The starting design is a helical minibinder of 83 residues, and it does not yet sit anywhere in particular: the modelling finds no reliable placement for it on its target, an S-adenosyl-L-methionine-dependent methyltransferase from Mycobacteriaceae. Every structure and every gain or loss of binding described here is a computed prediction, with no measurement to confirm it.

Target sequence: MSGRRLDQTASLTAQFNAWQRAAESMQRDGLLNDPQSGWFVTHPLLRAALASPTVARWGLRLVDRWCAGLHALIVLRRRVSDDEVRSAARSGIGQVVMLGAGFDTSSQQLGSLPVTVFEVDAPTTQQAKQHLIAEHRGDESRLAWVPCDFERDDLTSRLLGAGFDTAAPSLVVWLGVTYYLTEAALESTLAQLTKLCAPGSRLVLDYGDPDIVGPDSRRREVRRGSRSVSRRGEPYRTGMTARQADELLARQGFQTTEQLRIPELLRRYDPTGARALAPGDWTTVVTARRG

Starting design: MTEKEREAFRQFDEAAERFRREEAAVAGASAEERAEIGKRRFRYLFSILKDLYPGSEEIEALSRKMEELMSTPEFREDMEKNR

Backbone model:
Amino acid sequence: MSGRRLDQTASLTAQFNAWQRAAESMQRDGLLNDPQSGWFVTHPLLRAALASPTVARWGLRLVDRWCAGLHALIVLRRRVSDDEVRSAARSGIGQVVMLGAGFDTSSQQLGSLPVTVFEVDAPTTQQAKQHLIAEHRGDESRLAWVPCDFERDDLTSRLLGAGFDTAAPSLVVWLGVTYYLTEAALESTLAQLTKLCAPGSRLVLDYGDPDIVGPDSRRREVRRGSRSVSRRGEPYRTGMTARQADELLARQGFQTTEQLRIPELLRRYDPTGARALAPGDWTTVVTARRG
Amino acid sequence: MTEKEREAFRQFDEAAERFRREEAAVAGASAEERAEIGKRRFRYLFSILKDLYPGSEEIEALSRKMEELMSTPEFREDMEKNR
């Protein structure tokens, strides 16, 4: 491995998402407890925005003005992921797959849960992440690195090479990714997950409404979020209705357990309104089971 | 990372530690005093960013936007709410 100090090559999108989780974790009524996400914030602007809870809070308010609804999405989909990891572990699932892990910190927050986390992502992102985890003395003992390009590589072969056991049930977490994939890549990946996931396995993913796709997107918050997250940001490529998502998952052997929109998740996780995030209403988080 | 970026990061970490050490005194101050302290902290952090990226239109635009937000009643309300 290069072994050199990480620099500007790490994904700005992944850093921005990690910054939001860290900033939320600094708030008194914050909906996350994920200070480890701050390990991955290496962009100077974002790092300055973590100097204190007040600075972080006002940074988040600036995000809300420029990327309305994005912060709520980042926070609430992570809450669902955290709940699903704990629920899966309690049911005896010992394998968690993070598809498009980015700078996710689930592997650093397992506590005594008897789980191995298989992180699937591009090699460059993983090299940056490995360096930063080591620098902050994080725990890699329950983390398996799975370098993979979703559109070019065989996900099955890469997971098997990392020690994934297809005979045992698993939880697959696929958040923040699907709407950047072509429909063909989305379907191909689901077909592979059907082969990888033993009966009793679980899946968590998010997806966006059909109208987030294309240059004529009618939702202002979607357009602002897309440009603000990345100056040359990848376009959203796939959106679905709830019925389309159910049908797609059913064809691939997954029975939907829940589909909840971000405002519904906000009511679940902040029922008193103490944090009062500003949700958008264009994304759905799906939980499903392999029958 | 460049040497200038490493120096800026040291300055950010030092500022964060100093802000932490000051927390008890800041919490005991009036809401108006806390708002003024907050403004000074933001301006200090932006001064580091402006030195790191001289002439950056993005940094100048963010700085102006934050000054605008810090002038709002919401900023003062936040200082009171988070005593």

The first candidate makes the substitution M1E at the binder's N-terminus. In a word, the predicted effect is neutral. A hydrophobic side chain gives way to an acidic one, but neither version settles on the target, so there are no dependable contacts to compare. The starting design stays.

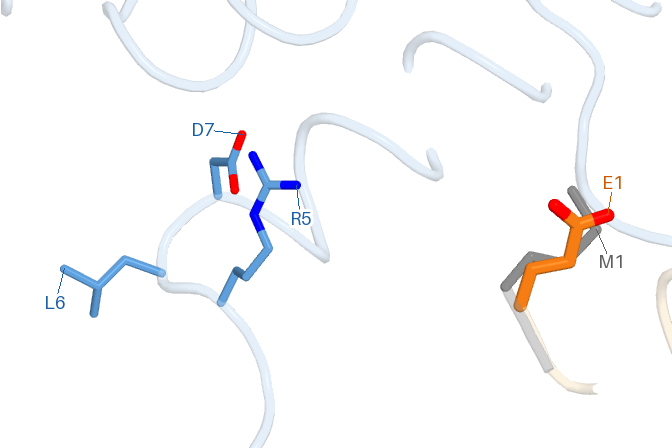
M1E near target Arg5, Leu6 and Asp7, with the old side chain in gray, the new one in orange and target residues in blue. Each close-up shows one of several predicted models, with close polar atoms joined by dashes; the description keeps to bonds found in a majority of the models.

Next comes D78E, in the binder's fourth helix. Taken on its own, it appears in the model to disfavor binding. Glutamate keeps the charge of aspartate and adds one methylene group. With the placement still uncertain, contacts cannot explain the decline, and Asp78 is retained.

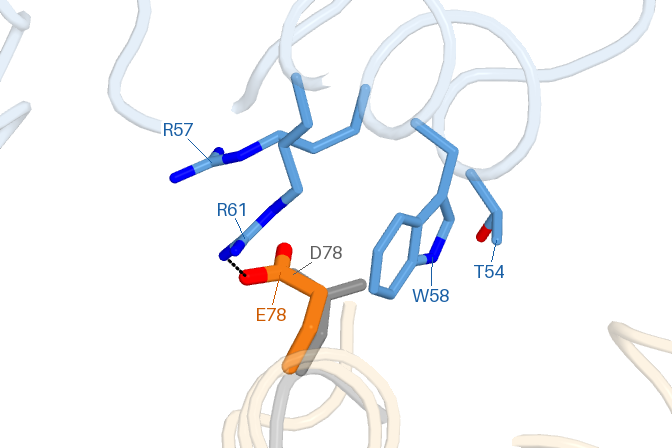
D78E with target Thr54, Arg57, Trp58 and Arg61.

The next candidate pairs R41H, in the second helix, with N82Y, in the C-terminal tail. Against the starting design, the computed outcome is strongly positive for binding. The binder now has a defined position. Its Tyr82 hydrogen-bonds to target Asp29 and lies against Asp29 and Arg57, as suits a broad ring with a polar tip. Binder His41 makes no consistent contact, although removing an arginine may help near such an arginine-rich surface. We cannot divide the credit, and both substitutions go forward in the best design so far.

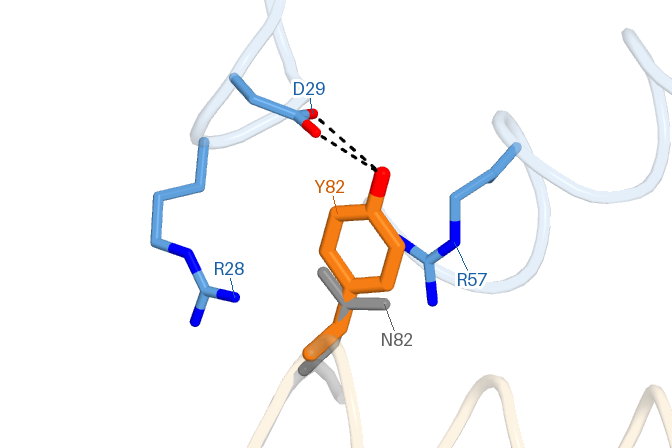
N82Y with target Arg28, Asp29 and Arg57.

Now consider F9N, in the first helix. The one-word prediction is better. Binder Phe9 rests against target Thr42, Pro44 and Arg47. The smaller Asn9 keeps the Arg47 contact and hydrogen-bonds to the backbone of Thr42. Elsewhere, binder Met1 reaches Thr42, while binder Tyr53 eases away from Pro44. A reasonable inference is that this spot accommodates something less bulky than a phenyl ring. Asn9 is carried forward.

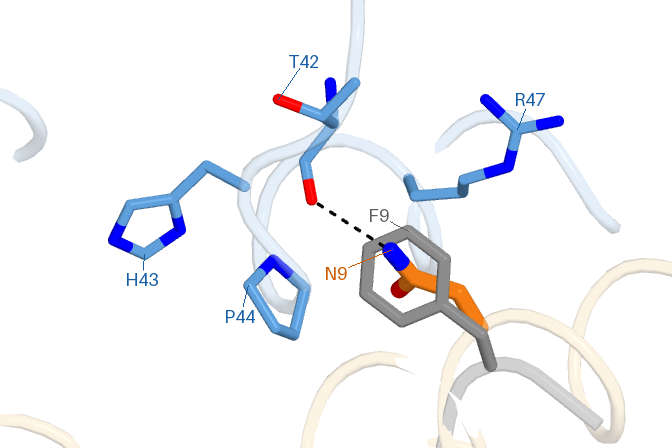
F9N with target Thr42, His43, Pro44 and Arg47.

E23R in the first helix comes with L52F in the second. Taken together, they are predicted to disfavor binding heavily. Binder Glu23 accepts hydrogen bonds from target Ser52 and Thr54, whereas Arg23 only grazes Thr54. Position 52 touches target Pro44 as either leucine or phenylalanine. Binder Phe19, His41 and Phe42 find new contacts around target Thr54 and Val55, but the Asn9 hydrogen bond goes, as does the packing of binder Phe19 on Ala51 and binder Leu45 on Ala48. The charge reversal is a plausible culprit, though it is not tested alone. Neither substitution is kept.

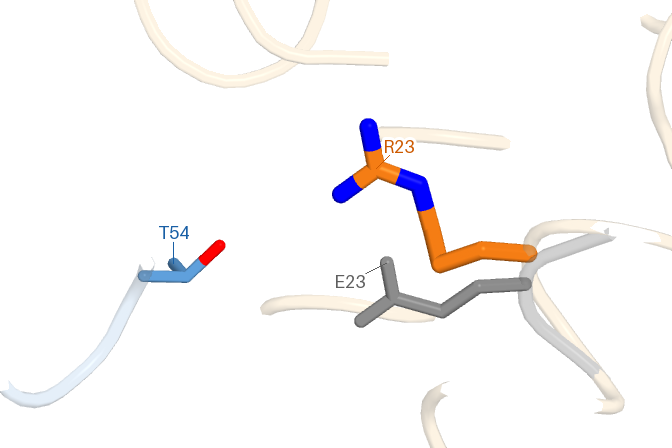
E23R beside target Thr54, with the old binder superimposed on the new pose.

The following candidate combines E5Y, in the first helix, with L49P, in the second. Computed against the best design so far, the outcome is sharply negative. Binder Glu5 had touched target Pro44, and binder Leu49 had covered Pro44 and Leu45; neither replacement holds a contact. The binder shifts, bringing its Phe12, Ala16 and Phe19 against target Leu45, Ala48 and Val55, while its Met1 and Asn9 lose their hold. Proline lacks the backbone NH that a helix uses for hydrogen bonding, so it may distort this segment as well as remove a hydrophobic contact. The pair is dropped.

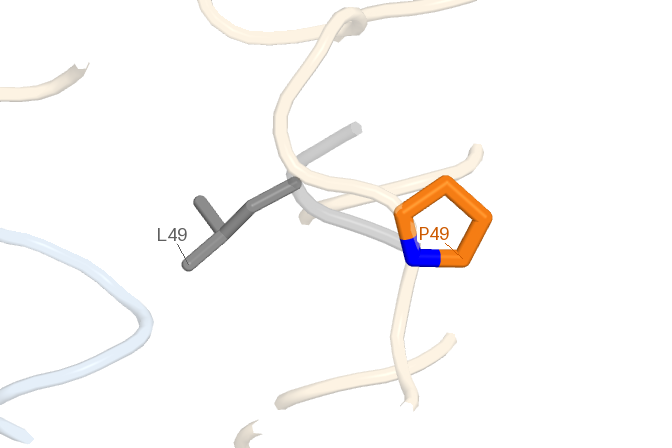
L49P, with the old binder overlaid on the new pose and no target residue near enough to draw.

M1K, K39I, E58R and D78P arrive together, spread from the N-terminus to the fourth helix. The prediction, in a word, is neutral. Binder Lys1 loses the contact with target Thr42, Ile39 leans on target Trp58 as the lysine did, and binder position 58 has no lasting partner with either charge. Pro78 gives up the aspartate's salt bridge to target Arg61. Binder Tyr82 also leaves Arg57, while binder Phe75 gains Arg65. Gains and losses may cancel, and none of these substitutions is adopted.

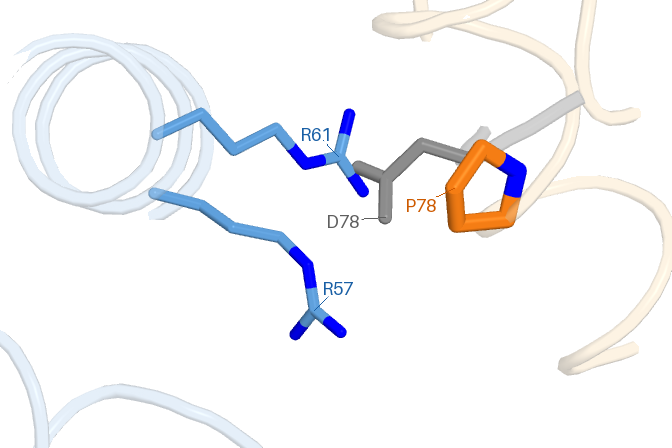
D78P with target Arg57 and Arg61.

F42W in the second helix is joined by L62P in the third. As a pair, they appear binding-neutral in the model. The larger Trp42 makes firmer contact with target Val55, while Pro62 only brushes the target's Leu45, on which the leucine had rested, and the target's Leu62. Binder Ile59 moves onto that Leu45, binder Tyr53 returns to Pro44, and binder Tyr82 hydrogen-bonds to the backbone of Arg28. Such compensation may be why a helical proline is tolerated here. The best design so far is unchanged.

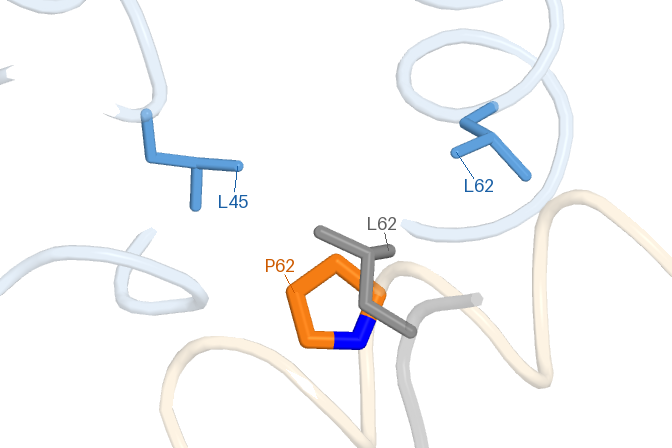
L62P with the target's Leu45 and Leu62.

Y53F lies in the loop after the binder's second helix. Its computed outcome is flat for binding. Without the hydroxyl, the ring settles against target Pro44, which the tyrosine only skims. Aromatic rings suit proline's nonpolar face, but this closer contact brings no evident benefit, so Tyr53 stays.

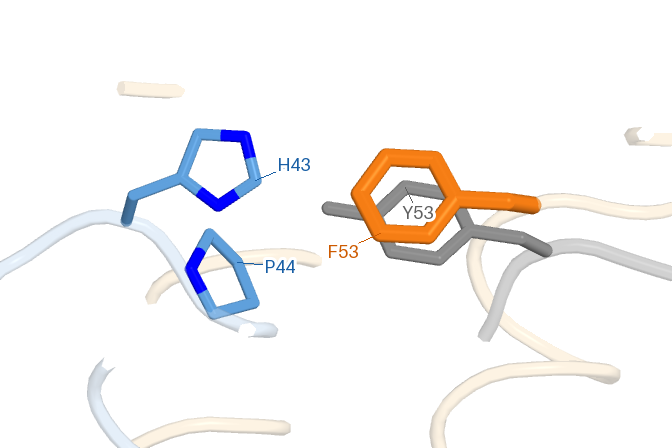
Y53F with target His43 and Pro44.

E5Y now returns without a partner. Summed up in a word, the prediction is worse. Binder Tyr5 touches target Pro44 just as the glutamate does, and binder Met1 loses Thr42. The ring may disturb the start of the helix, or the negative charge may be missed; the contacts do not decide. The penalty is smaller than when L49P accompanies it, which suggests that the proline adds damage of its own. Glu5 remains.

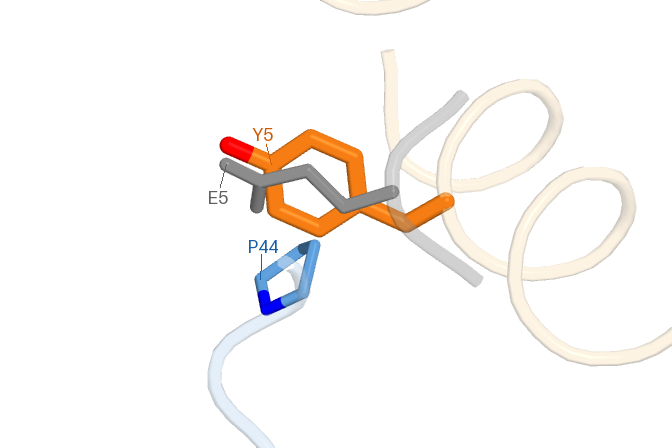
E5Y beside target Pro44.

F12V shrinks a side chain in the first helix. By itself, it is predicted to leave binding about the same. Binder Phe12 spans target Pro44, Arg47 and Ala48, and valine reaches only the latter two. Binder Asn9 takes up Pro44, Ile59 gains target Leu45, and Lys65 gains target Leu62, while binder Phe19 and Met66 lose Ser52 and Leu62, respectively. The interface seems to rearrange around the smaller residue at no net cost. Phe12 is retained.

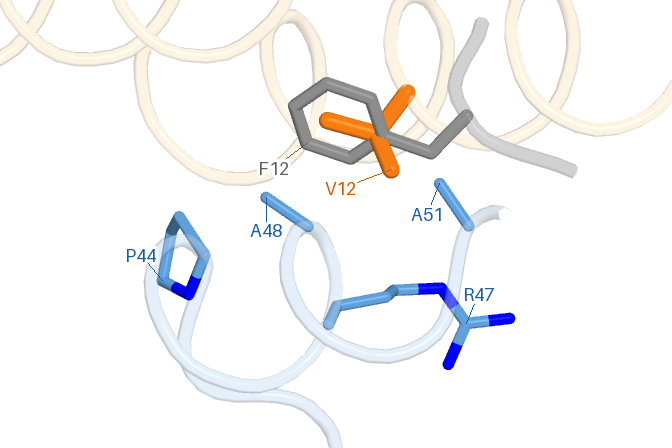
F12V with target Pro44, Arg47, Ala48 and Ala51.

Another candidate carries A16E and E23Q in the first helix, L49P in the second, and R83K at the C-terminus. Compared with the best design so far, its computed binding is far poorer. Binder Ala16 fits against target Ala51, which the larger, charged Glu16 scarcely touches. Gln23 loses the hydrogen bonds to target Ser52 and Thr54, and Lys83 loses a backbone hydrogen bond to target Arg28. Binder Asn9 trades packing on Arg47 for a hydrogen bond, and binder Met1 and Glu5 detach.

Pro49 still contacts target Pro44 and Leu45 this time, so any harm it does may come through the helix backbone. Both candidates with Pro49 fare very badly, as do both that replace Glu23, but neither position is varied alone. The whole set is discarded.

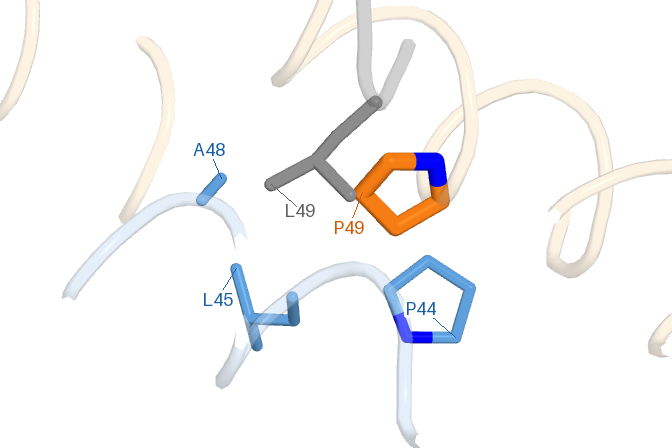
L49P with target Pro44, Leu45 and Ala48.

We turn to N9L, G38V, K65E and Y82D, in the first three helices and the tail. In a word, the predicted result is better. The binder shifts its position. Its Leu9, also less bulky than the original phenylalanine, trades the asparagine's contacts for packing on target Pro44. Val38 only grazes target Thr54. Where binder Lys65 had just brushed target Trp66, Glu65 lies against that ring and forms salt bridges with the target's Arg65 and Arg224. Binder Asp82 gives up the tyrosine's contact with Arg57 and hydrogen-bonds to Thr54.

Along the first helix, binder Phe12, Asp13 and Ala16 gain target Leu45, Pro44 and Ala48, respectively; Phe12 leaves Arg47, and Met1 and Glu5 let go. Putting an acid among arginines is an attractive explanation, but the gain belongs to the set, and all of it goes forward.

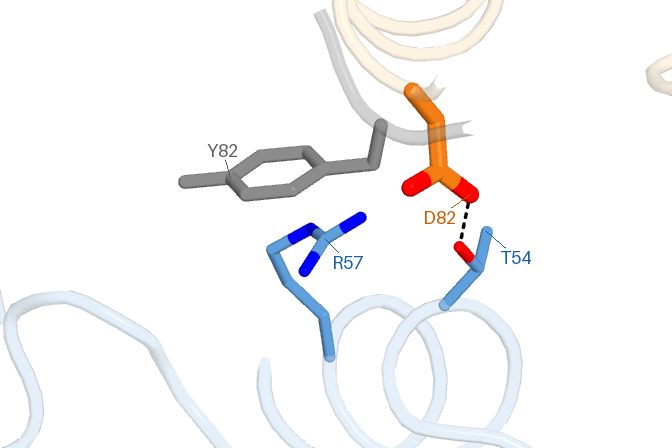
Y82D with target Thr54 and Arg57, the old binder superimposed on the new pose.

L69M in the third helix is paired with E74I in the fourth. Taken together, they appear neutral for predicted binding. Like the leucine, binder Met69 nestles among target Trp58, Arg61, Leu62 and Arg65, so either flexible hydrophobic chain seems to serve. Binder Ile74 stays at the fringe, lightly touching Trp58 and Arg61. Neither is adopted.

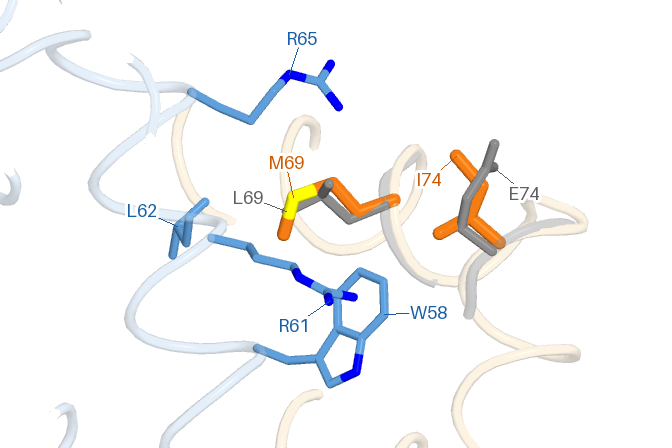
L69M and E74I with target Trp58, Arg61, Leu62 and Arg65.

D13E in the first helix comes with T72S in the loop after the third. Against the best design so far, the computed outcome is flat. Either acid at binder position 13 rests on target Pro44, and Ser72 keeps the threonine's faint contact with target Trp58 while losing that with Arg65. These conservative substitutions change little and are not kept.

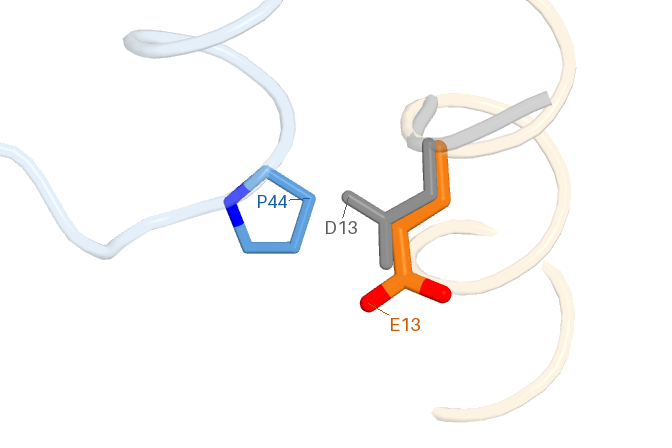
D13E beside target Pro44.

The best design overall is therefore the starting sequence with F9L, G38V, R41H, K65E and N82D. It is predicted to bind far better than the start, with a confidently modelled interface.

Final design: MTEKEREALRQFDEAAERFRREEAAVAGASAEERAEIVKRHFRYLFSILKDLYPGSEEIEALSREMEELMSTPEFREDMEKDR

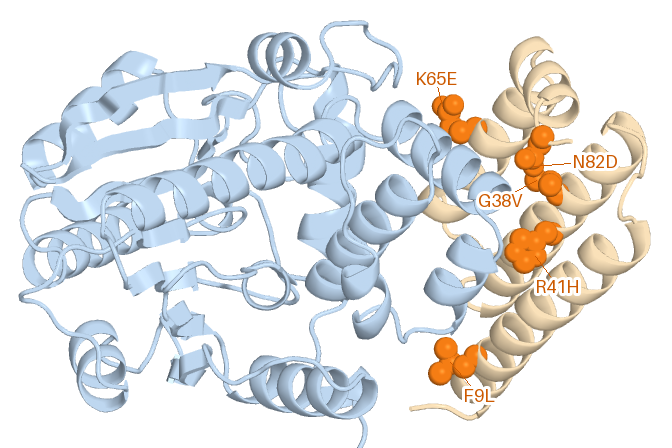
The final complex, with the target in pale blue, the binder in pale orange and side chains that differ from the start as orange spheres.

What the predictions favor on this target is hydrophobic coverage of its helices from Pro44 to Trp66, bordered by acids. Binder Leu9, Phe12, Ala16, Phe19, Leu45 and Leu49 cover target Pro44, Leu45, Ala48, Ala51 and Val55, while binder His41 hydrogen-bonds to the backbone of Ala48. Binder Phe42, Phe46, Leu62, Met66, Leu69 and Phe75 continue the nonpolar surface across target Trp58, Leu62 and Trp66. At the rim, binder Glu65 pairs with target Arg65 and Arg224, Glu68 with Arg65, Glu58 with Arg231, and Asp78 with Arg57, while Asp82 hydrogen-bonds to Thr54. Most of these roles are read from the final model and are not tested singly.

The predictions prefer something smaller than phenylalanine at binder position 9, and tolerate valine at 12 and methionine at 69 in the designs where they are tried. They argue against tyrosine at 5 and, from the unsettled starting design only, glutamate at 78. On evidence from combined substitutions, they also favor avoiding proline at 49, keeping Glu23, and leaving position 16 small and uncharged.